Q: The target is a DUF721 domain-containing protein, with this sequence: MIATAWNNGKHNPSGAGYGLKLAPADRDAYFSKRWKSIILELPYRGHWVKVEINVAKKSFWDSRCRELINKDIGRWLIATRLAPWSKGRPPRIEIEPLGGRRFGVLGFAAR

The starting design is a 77-residue minibinder: NSEEKVERHARELLEMLKKAPESEKPERMKETFFAMAHVIDRLASRGGNVSPEEKRRRAFRYFLIFMRLFLEVVEEQ

Here is the predicted structure of the unmutated complex.
């Protein structure tokens, strides 16, 4: 699935206010309302970094938001030089479902 | 298919490397190789129950795809 990097407009260097926004079809196909969290695996300098992300938030299931939000996502975007970005030019991130509540980032996607 | 994904990710990473300032290219090249190693590791294990030998064969094949594209970038410089 393809996610769009998202920011609340501040590009906080702490990583706060960053996330990965999903298409509605991908949220509905790969996530369950019964889950409290998922594990996202981020590629970093030869290691897989596991990040636990809350998906029980009403905002995740809202038609407008659909965002995987965690400060460690923002830190990862900054550390890999994907953030900050010019307004209107957010990076696109390819995510692979690994089964159940596990997901892996492959990298940024072409477009 | 996995080889198509390898090529797509390789081209994107190499485009970012080409645009980097010359003073940053040694560090950016290391980052590019690490990122590509992660893509290959994930894709070489796809499908479950992949033996270590089959994973190594896939990983080597995928690595050669990346290396061909990387060498094209080097020749453009």
């Amino acid at each position: 699935m393809i996610a769009t990097a998202w920011n609340n407009g501040k590009h906080n260097p702490s990583g706060a206010g960053y996330g990965l926004k999903l298409a509605p079809a991908d949220r509905d196909a790969y996530f369950s309302k019964r889950w409290k969290s998922i594990i996202l695996e981020l590629p970093y300098r030869g290691h897989w970094v596991k990040v636990e992300i809350n998906v029980a938030k009403k905002s995740f299931w809202d038609s407008r938001c659909r965002e995987l939000i965690n400060k460690d996502i923002g830190r990862w975007l900054i550390a890999t030089r994907l953030a900050p970005w010019s307004k209107g030019r957010p990076p696109r991130i390819e995510i692979e479902p690994l089964g159940g509540r596990r997901f892996g980032v492959l990298g940024f996607a072409a477009r | 298919n996995s080889e198509e994904k390898v090529e797509r990710h390789a081209r994107e990473l190499l485009e970012m490397l080409k645009k980097a300032p010359e003073s940053e290219k040694p560090e950016r090249m290391k980052e590019t190789f690490f990122a590509m190693a992660h893509v290959i590791d994930r894709l070489a294990s796809r499908g479950g129950n992949v033996s270590p030998e089959e994973k190594r064969r896939r990983a080597f094949r995928y690595f050669l795809i990346f290396m061909r594209l990387f060498l094209e970038v080097v020749e453009e410089q």

Where does it sit on the target?

A: Its first two helices lie against the target's strands and neighbouring loops. Helix 1 meets the target's E94 and the stretch around F108, while helix 2 meets the target's R81, E41, L106 and the segment from P43 to W48. All structures and binding effects here are computed, not measured.

Q: Each step edits the working design, the best one so far. What is the expected outcome of F34Y, in helix 2?

A: Binding is likely comparable, so the starting design stays. Either ring rests against the target's R45 and G46, and the added hydroxyl appears to offer little.

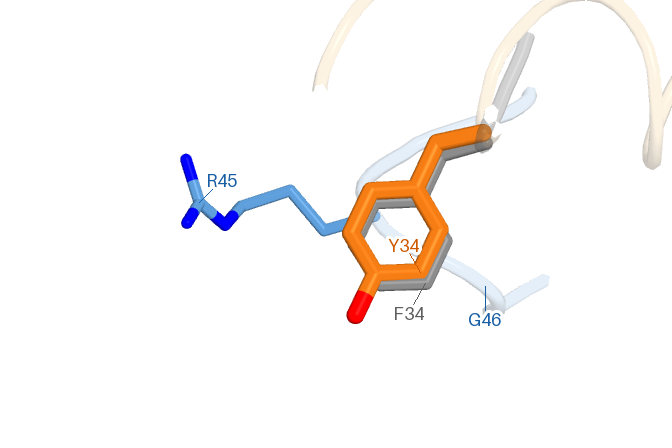
F34Y beside the target's R45 and G46, with the old side chain gray, the new one orange and target residues blue. Throughout, dashed lines are the polar contacts of just the one model drawn; the text goes by what most predictions agree on, which may be fewer bonds.

Q: How is binding affected by E24L?

A: Very negatively, in the prediction, and the edit is dropped. E24, on helix 2, only grazes the target's R81, yet with leucine the binder has no reliable placement. Losing a negative charge near that arginine may matter, but so faint a contact hardly explains the size of the loss.

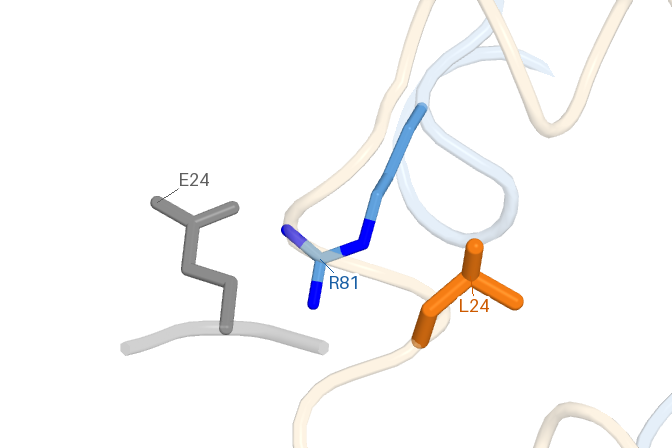
E24L near the target's R81, with the variant overlaid on the earlier design's pose.

Q: Would ordering H38Y give me a better binder than I have now?

A: No, it is predicted to be worse. H38, on helix 2, nestles against the target's P43, G46, H47 and W48, hydrogen bonding to the backbone of G46 and H47. Tyrosine keeps all of that, but the binder's F34 loses touch with the target's R45 and G46. The larger ring may disturb the local fit, and histidine stays.

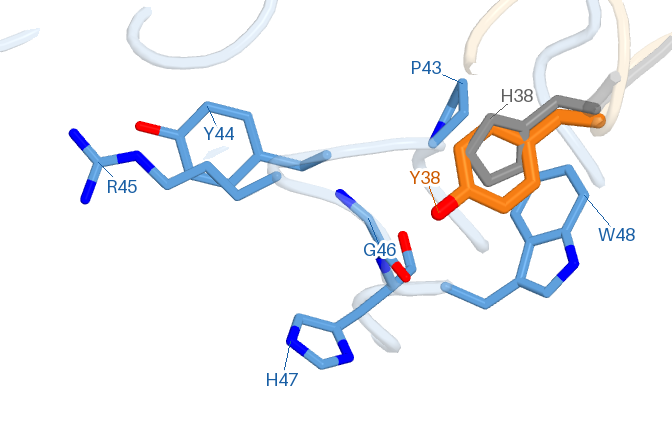
H38Y beside the target segment from P43 to W48.

Q: What does R42K do to recognition of the target?

A: Predicted recognition suffers badly, so arginine stays. From helix 2, R42 forms a salt bridge with the target's E41 and lies against its W48, L98 and L106, despite the target's positive R102 nearby. Lysine yields no dependable complex. Since the charge is unchanged, arginine's reach and broad, flat tip probably matter.

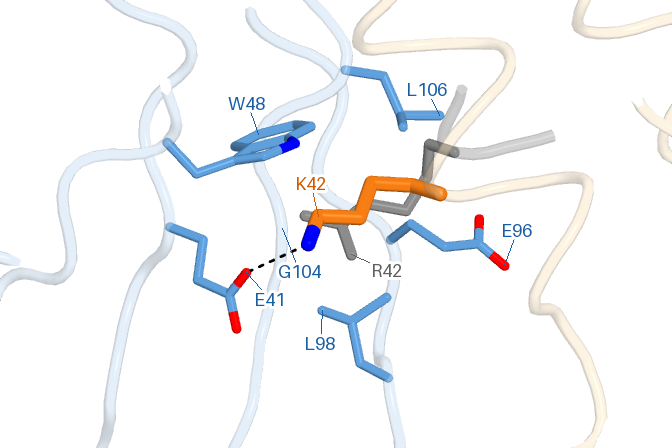
R42K among the target's E41, W48, L98 and L106.

Q: Is H9F worth synthesizing if my goal is tighter binding?

A: No, it is expected to bind worse and is set aside. H9, on helix 1, hydrogen bonds to the target's E94 and to the backbone of its F108. Phenylalanine still touches the target's E94 and L106, but its ring has no nitrogens to make those bonds, which plausibly accounts for the loss.

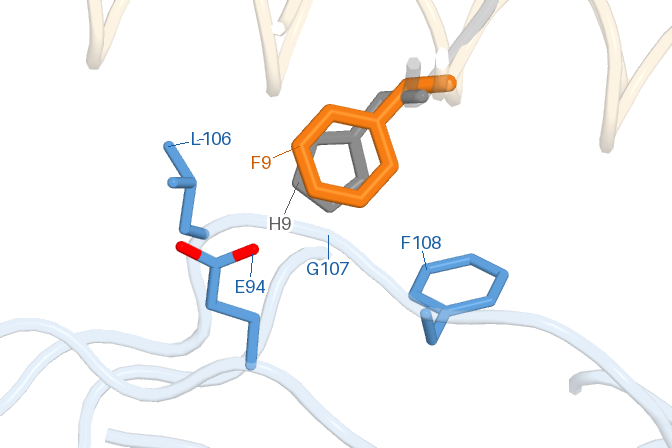
H9F with the target's E94, L106, G107 and F108.

Q: With L13F, E31Q and H38E together, is binding tightened or loosened?

A: Greatly loosened, by the look of the prediction, which finds no convincing bound arrangement. L13, on helix 1, has no stable target contact to lose. On helix 2, E31Q removes the charge that pairs with the target's R81, and H38E replaces the ring fitted beside the target's W48. The blame cannot be assigned to one edit, and none is kept.

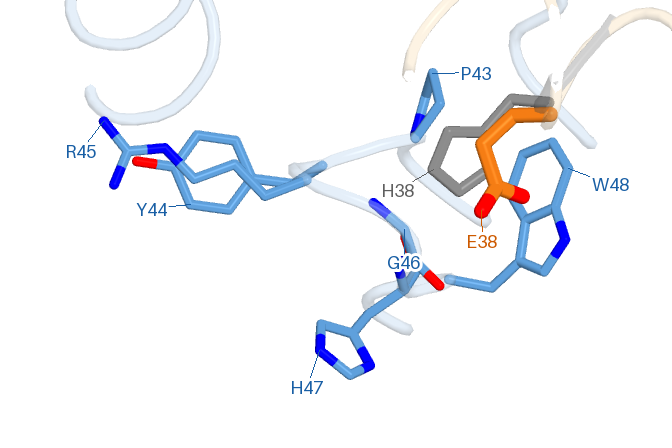
H38E beside the target's P43 to W48, with the variant overlaid on the earlier design's pose.

Q: What should I expect from R42E relative to the working design?

A: Binding is predicted to be severely impaired, and the edit is discarded. No trustworthy complex emerges. Glutamate would face the target's E41 with a like charge in place of a salt bridge, and probably covers the adjacent hydrophobic side chains poorly.

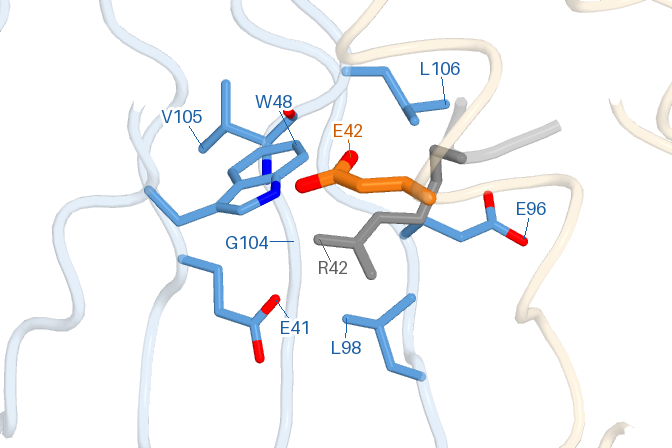
R42E among the target's E41, W48, E96, L98 and L106.

Q: How does M16E affect binding?

A: Positively, according to the prediction, and it joins the working design. M16, on helix 1, leans on the target's F108, whereas glutamate forms a salt bridge with the target's R111. The binder's H9 also gains contact with the target's A109. With an arginine in reach, this spot seems to suit an acid better than a hydrophobic side chain.

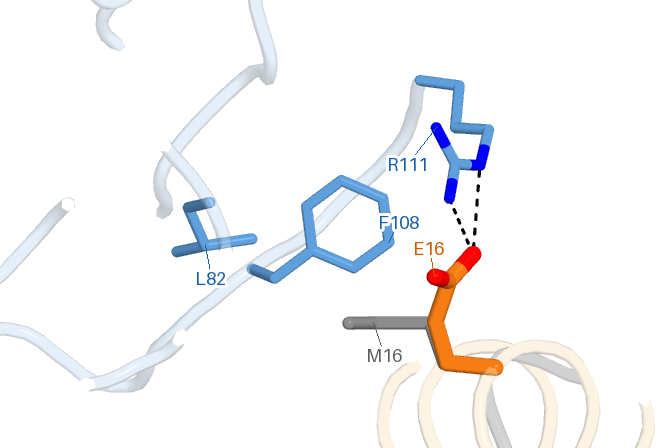
M16E with the target's L82, F108 and R111.

Q: Would R42A give me a better binder than that?

A: No, a far worse one is predicted, with no settled position on the target, so R42 remains. Alanine's methyl group can neither pair with the target's E41 nor span its W48, L98 and L106, so it presumably forfeits both of arginine's roles.

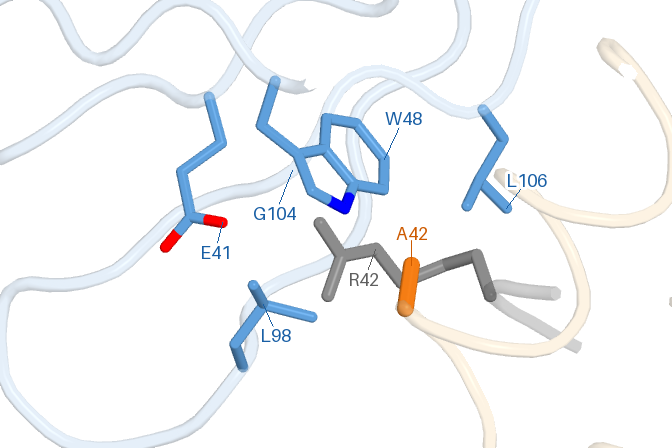
R42A among the target's E41, W48, L98 and L106.

Q: Could you help me understand the effect of H9V on recognition?

A: Modelled recognition suffers greatly, and the edit is left behind. Valine holds no lasting contact with the target, so histidine's hydrogen bonds and packing both go. The binder's K5 also loses its contact with the target's E94 and its salt bridge to the target's E96. The short, branched side chain seems unable to reach the strand.

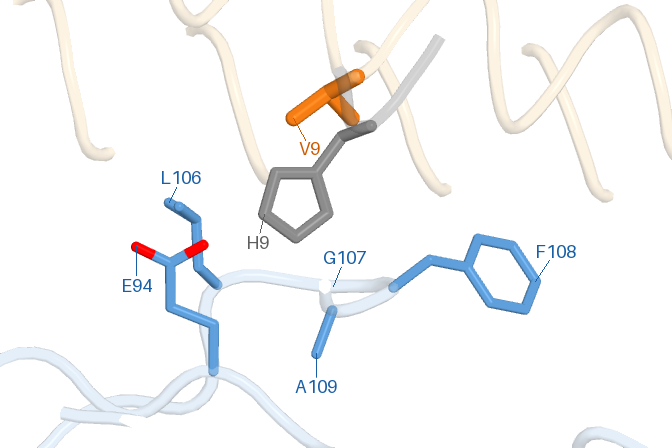
H9V with the target's E94 and L106 to A109.

Q: Is the H9R variant worth making?

A: No, it is predicted to bind far worse, and H9 stays. Arginine can donate hydrogen bonds and might in principle pair with the target's E94, yet the binder finds no reliable placement. The position appears to need histidine's compact ring, which can both donate and accept.

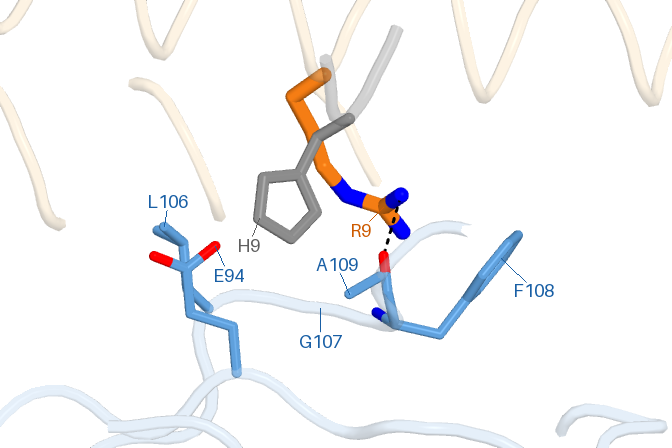
H9R with the target's E94 and L106 to A109.

Q: Does R28A tighten binding or loosen it?

A: It loosens predicted binding sharply and is not kept. R28, on helix 2, lies against the target's R81 despite their like charges. Alanine removes that repulsion but also the contact, and the binder's E16 loses its salt bridge to the target's R111. Arginines can stack, so R28 may help seat the binder.

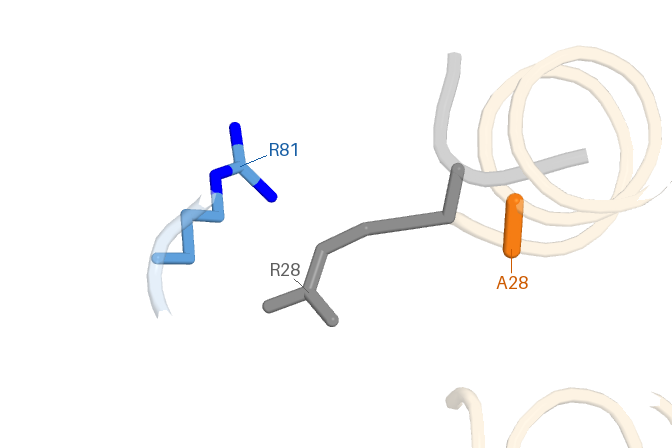
R28A beside the target's R81.

Q: What is the expected outcome of F34A?

A: Likely comparable binding, leaving the working design unchanged. Alanine gives up the ring's contacts with the target's R45 and G46, while the binder's E12, E16 and E31 pick up contacts elsewhere. Either these compensate or the ring contributes little.

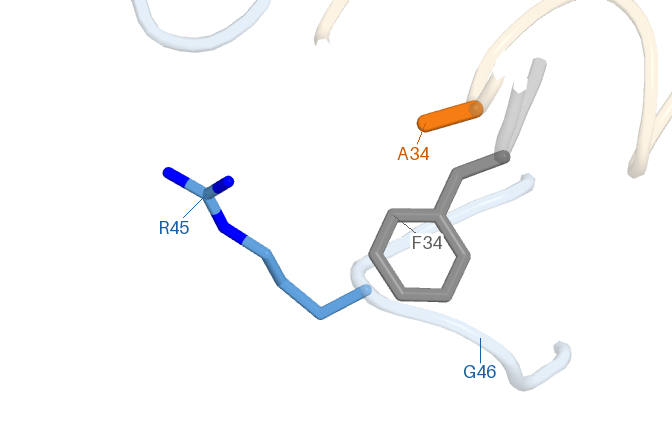
F34A beside the target's R45 and G46.

Q: How is binding affected by E12A?

A: Very positively, in the prediction, and it is carried forward. Alanine on helix 1 touches the target's F108 and A109, just as glutamate does. The binder's E16 now also reaches the target's F108, while its E24 gains a salt bridge to the target's R81 and its E31 settles against that arginine. A small, uncharged side chain probably fits this nonpolar patch more snugly, without the cost of stripping water from a charge.

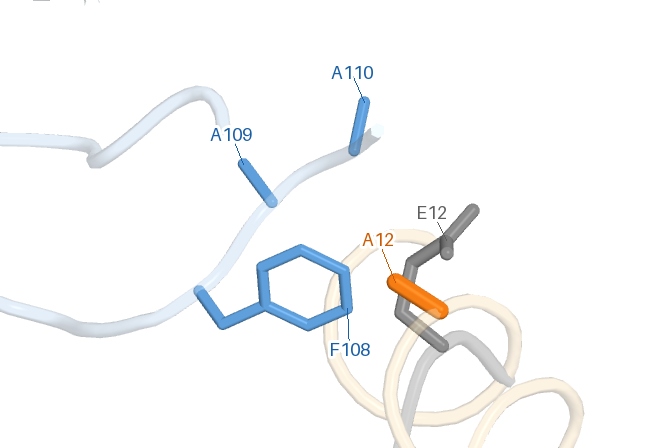
E12A against the target's F108, A109 and A110.

Q: Would ordering K30V, F34Y and D41E together give me a better binder?

A: Yes, a better one is predicted, and all three helix 2 edits enter the working design. K30 has no stable target contact, while valine brushes the target's R45. Y34 keeps the ring's contacts, and the binder's new E41 keeps aspartate's hydrogen bond to the target's W48. The binder's E31 gains a salt bridge to the target's R45, perhaps helped by the removal of a nearby positive charge. F34Y alone looks neutral in the starting design, but no single edit can be credited here.

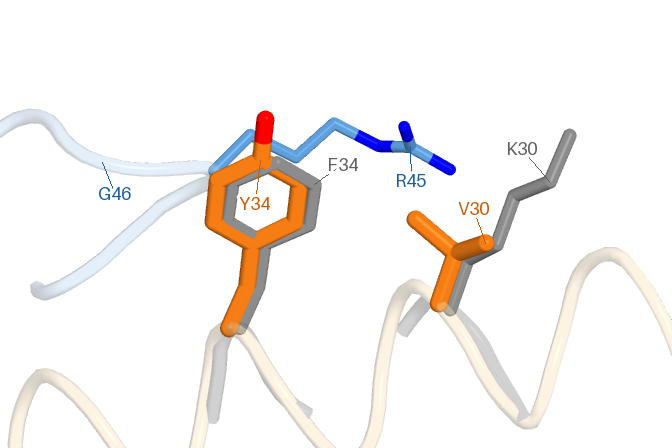
F34Y and K30V beside the target's R45 and G46.

Q: What happens to recognition with L13V, Y34R and V39I?

A: It is predicted to suffer, so none is adopted. V13 only skims the target's F108, on which L13 now rests, while position 39 on helix 2 touches the target's L106 either way. R34 loses the ring's contacts, and the binder's salt bridges from E27 and E31 to the target's R45 vanish, as does that from E24 to the target's R81. Repulsion between the new arginine and the target's R45 is plausible, though the edits cannot be separated.

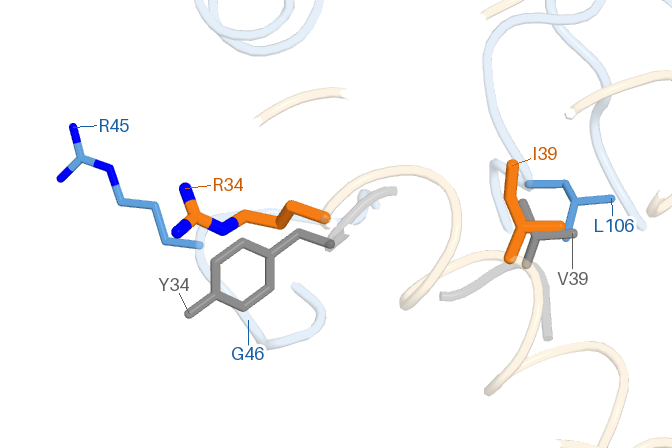
Y34R and V39I with the target's R45, G46 and L106.

Q: Is a variant with E16K, E31R and R42M worth synthesizing?

A: No, it is expected to bind far worse, with no credible complex, and is dropped. E16K reverses the charge facing the target's R111, and E31R does the same at the target's R45 and R81. Methionine at 42 cannot form the salt bridge to the target's E41. Any or all of these could be responsible.

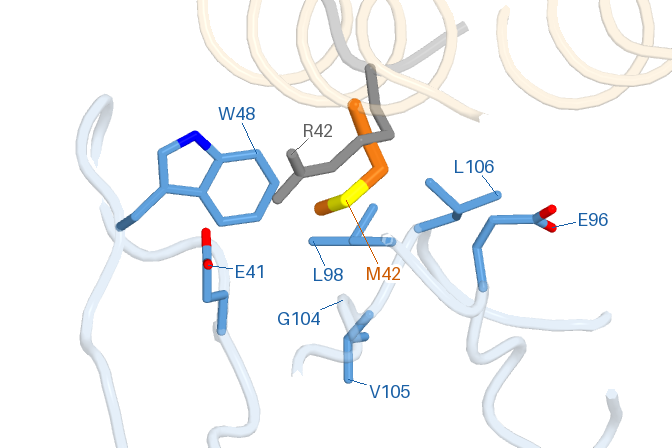
R42M among the target's E41, W48, L98 and L106.

Q: With R8I, is binding tightened or loosened?

A: Seemingly neither, in the prediction, so the working design stands. R8, on helix 1, forms a salt bridge with the target's E94, whereas isoleucine merely brushes the target's A109. The binder's R42 gains a salt bridge to the target's E96, which may offset the loss.

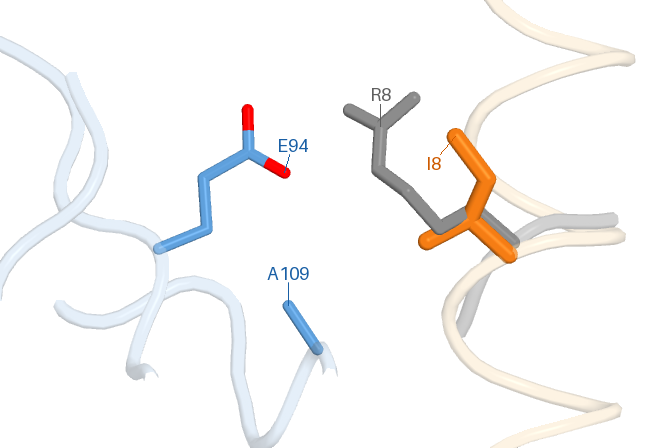
R8I with the target's E94 and A109.

Q: Which design comes out best overall?

A: The one carrying E12A, M16E, K30V, F34Y and D41E. It is predicted to bind far better than the start, with a confidently modelled interface. Its sequence is: NSEEKVERHARALLEELKKAPESEKPERMVETFYAMAHVIERLASRGGNVSPEEKRRRAFRYFLIFMRLFLEVVEEQ

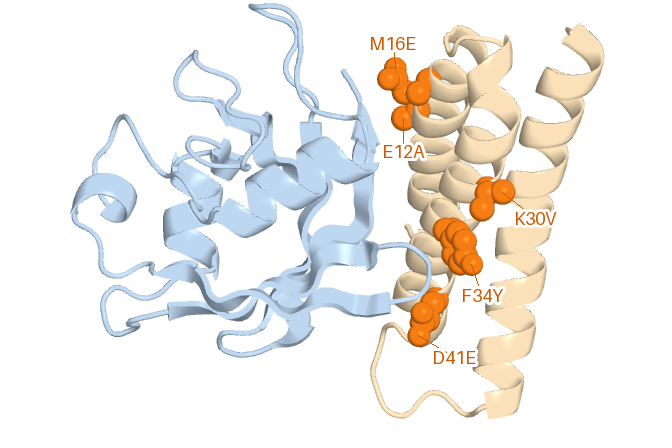
The whole final complex, with the target pale blue, the binder pale orange and side chains that differ from the start as orange spheres.

Q: So what does this target want from a binder?

A: The predictions favor side chains that combine packing with well-placed polar bonds: histidine at 9 between the target's E94 and F108 backbone, histidine at 38 beside the target's G46 and W48, and arginine at 42 reaching the target's E41 across a hydrophobic patch. They also favor keeping arginine at 28 against the target's R81.

Around those anchors, they favor a small nonpolar residue at 12 and acids facing the target's arginines: binder E16 for R111, and binder E24, E27 and E31 for the region of R45 and R81. Positions 8 and 34 look more forgiving, although arginine at 34 belongs to a losing combination. The predictions argue against removing or reversing those acids, and against replacing the anchors, even with a similar charge or another aromatic ring.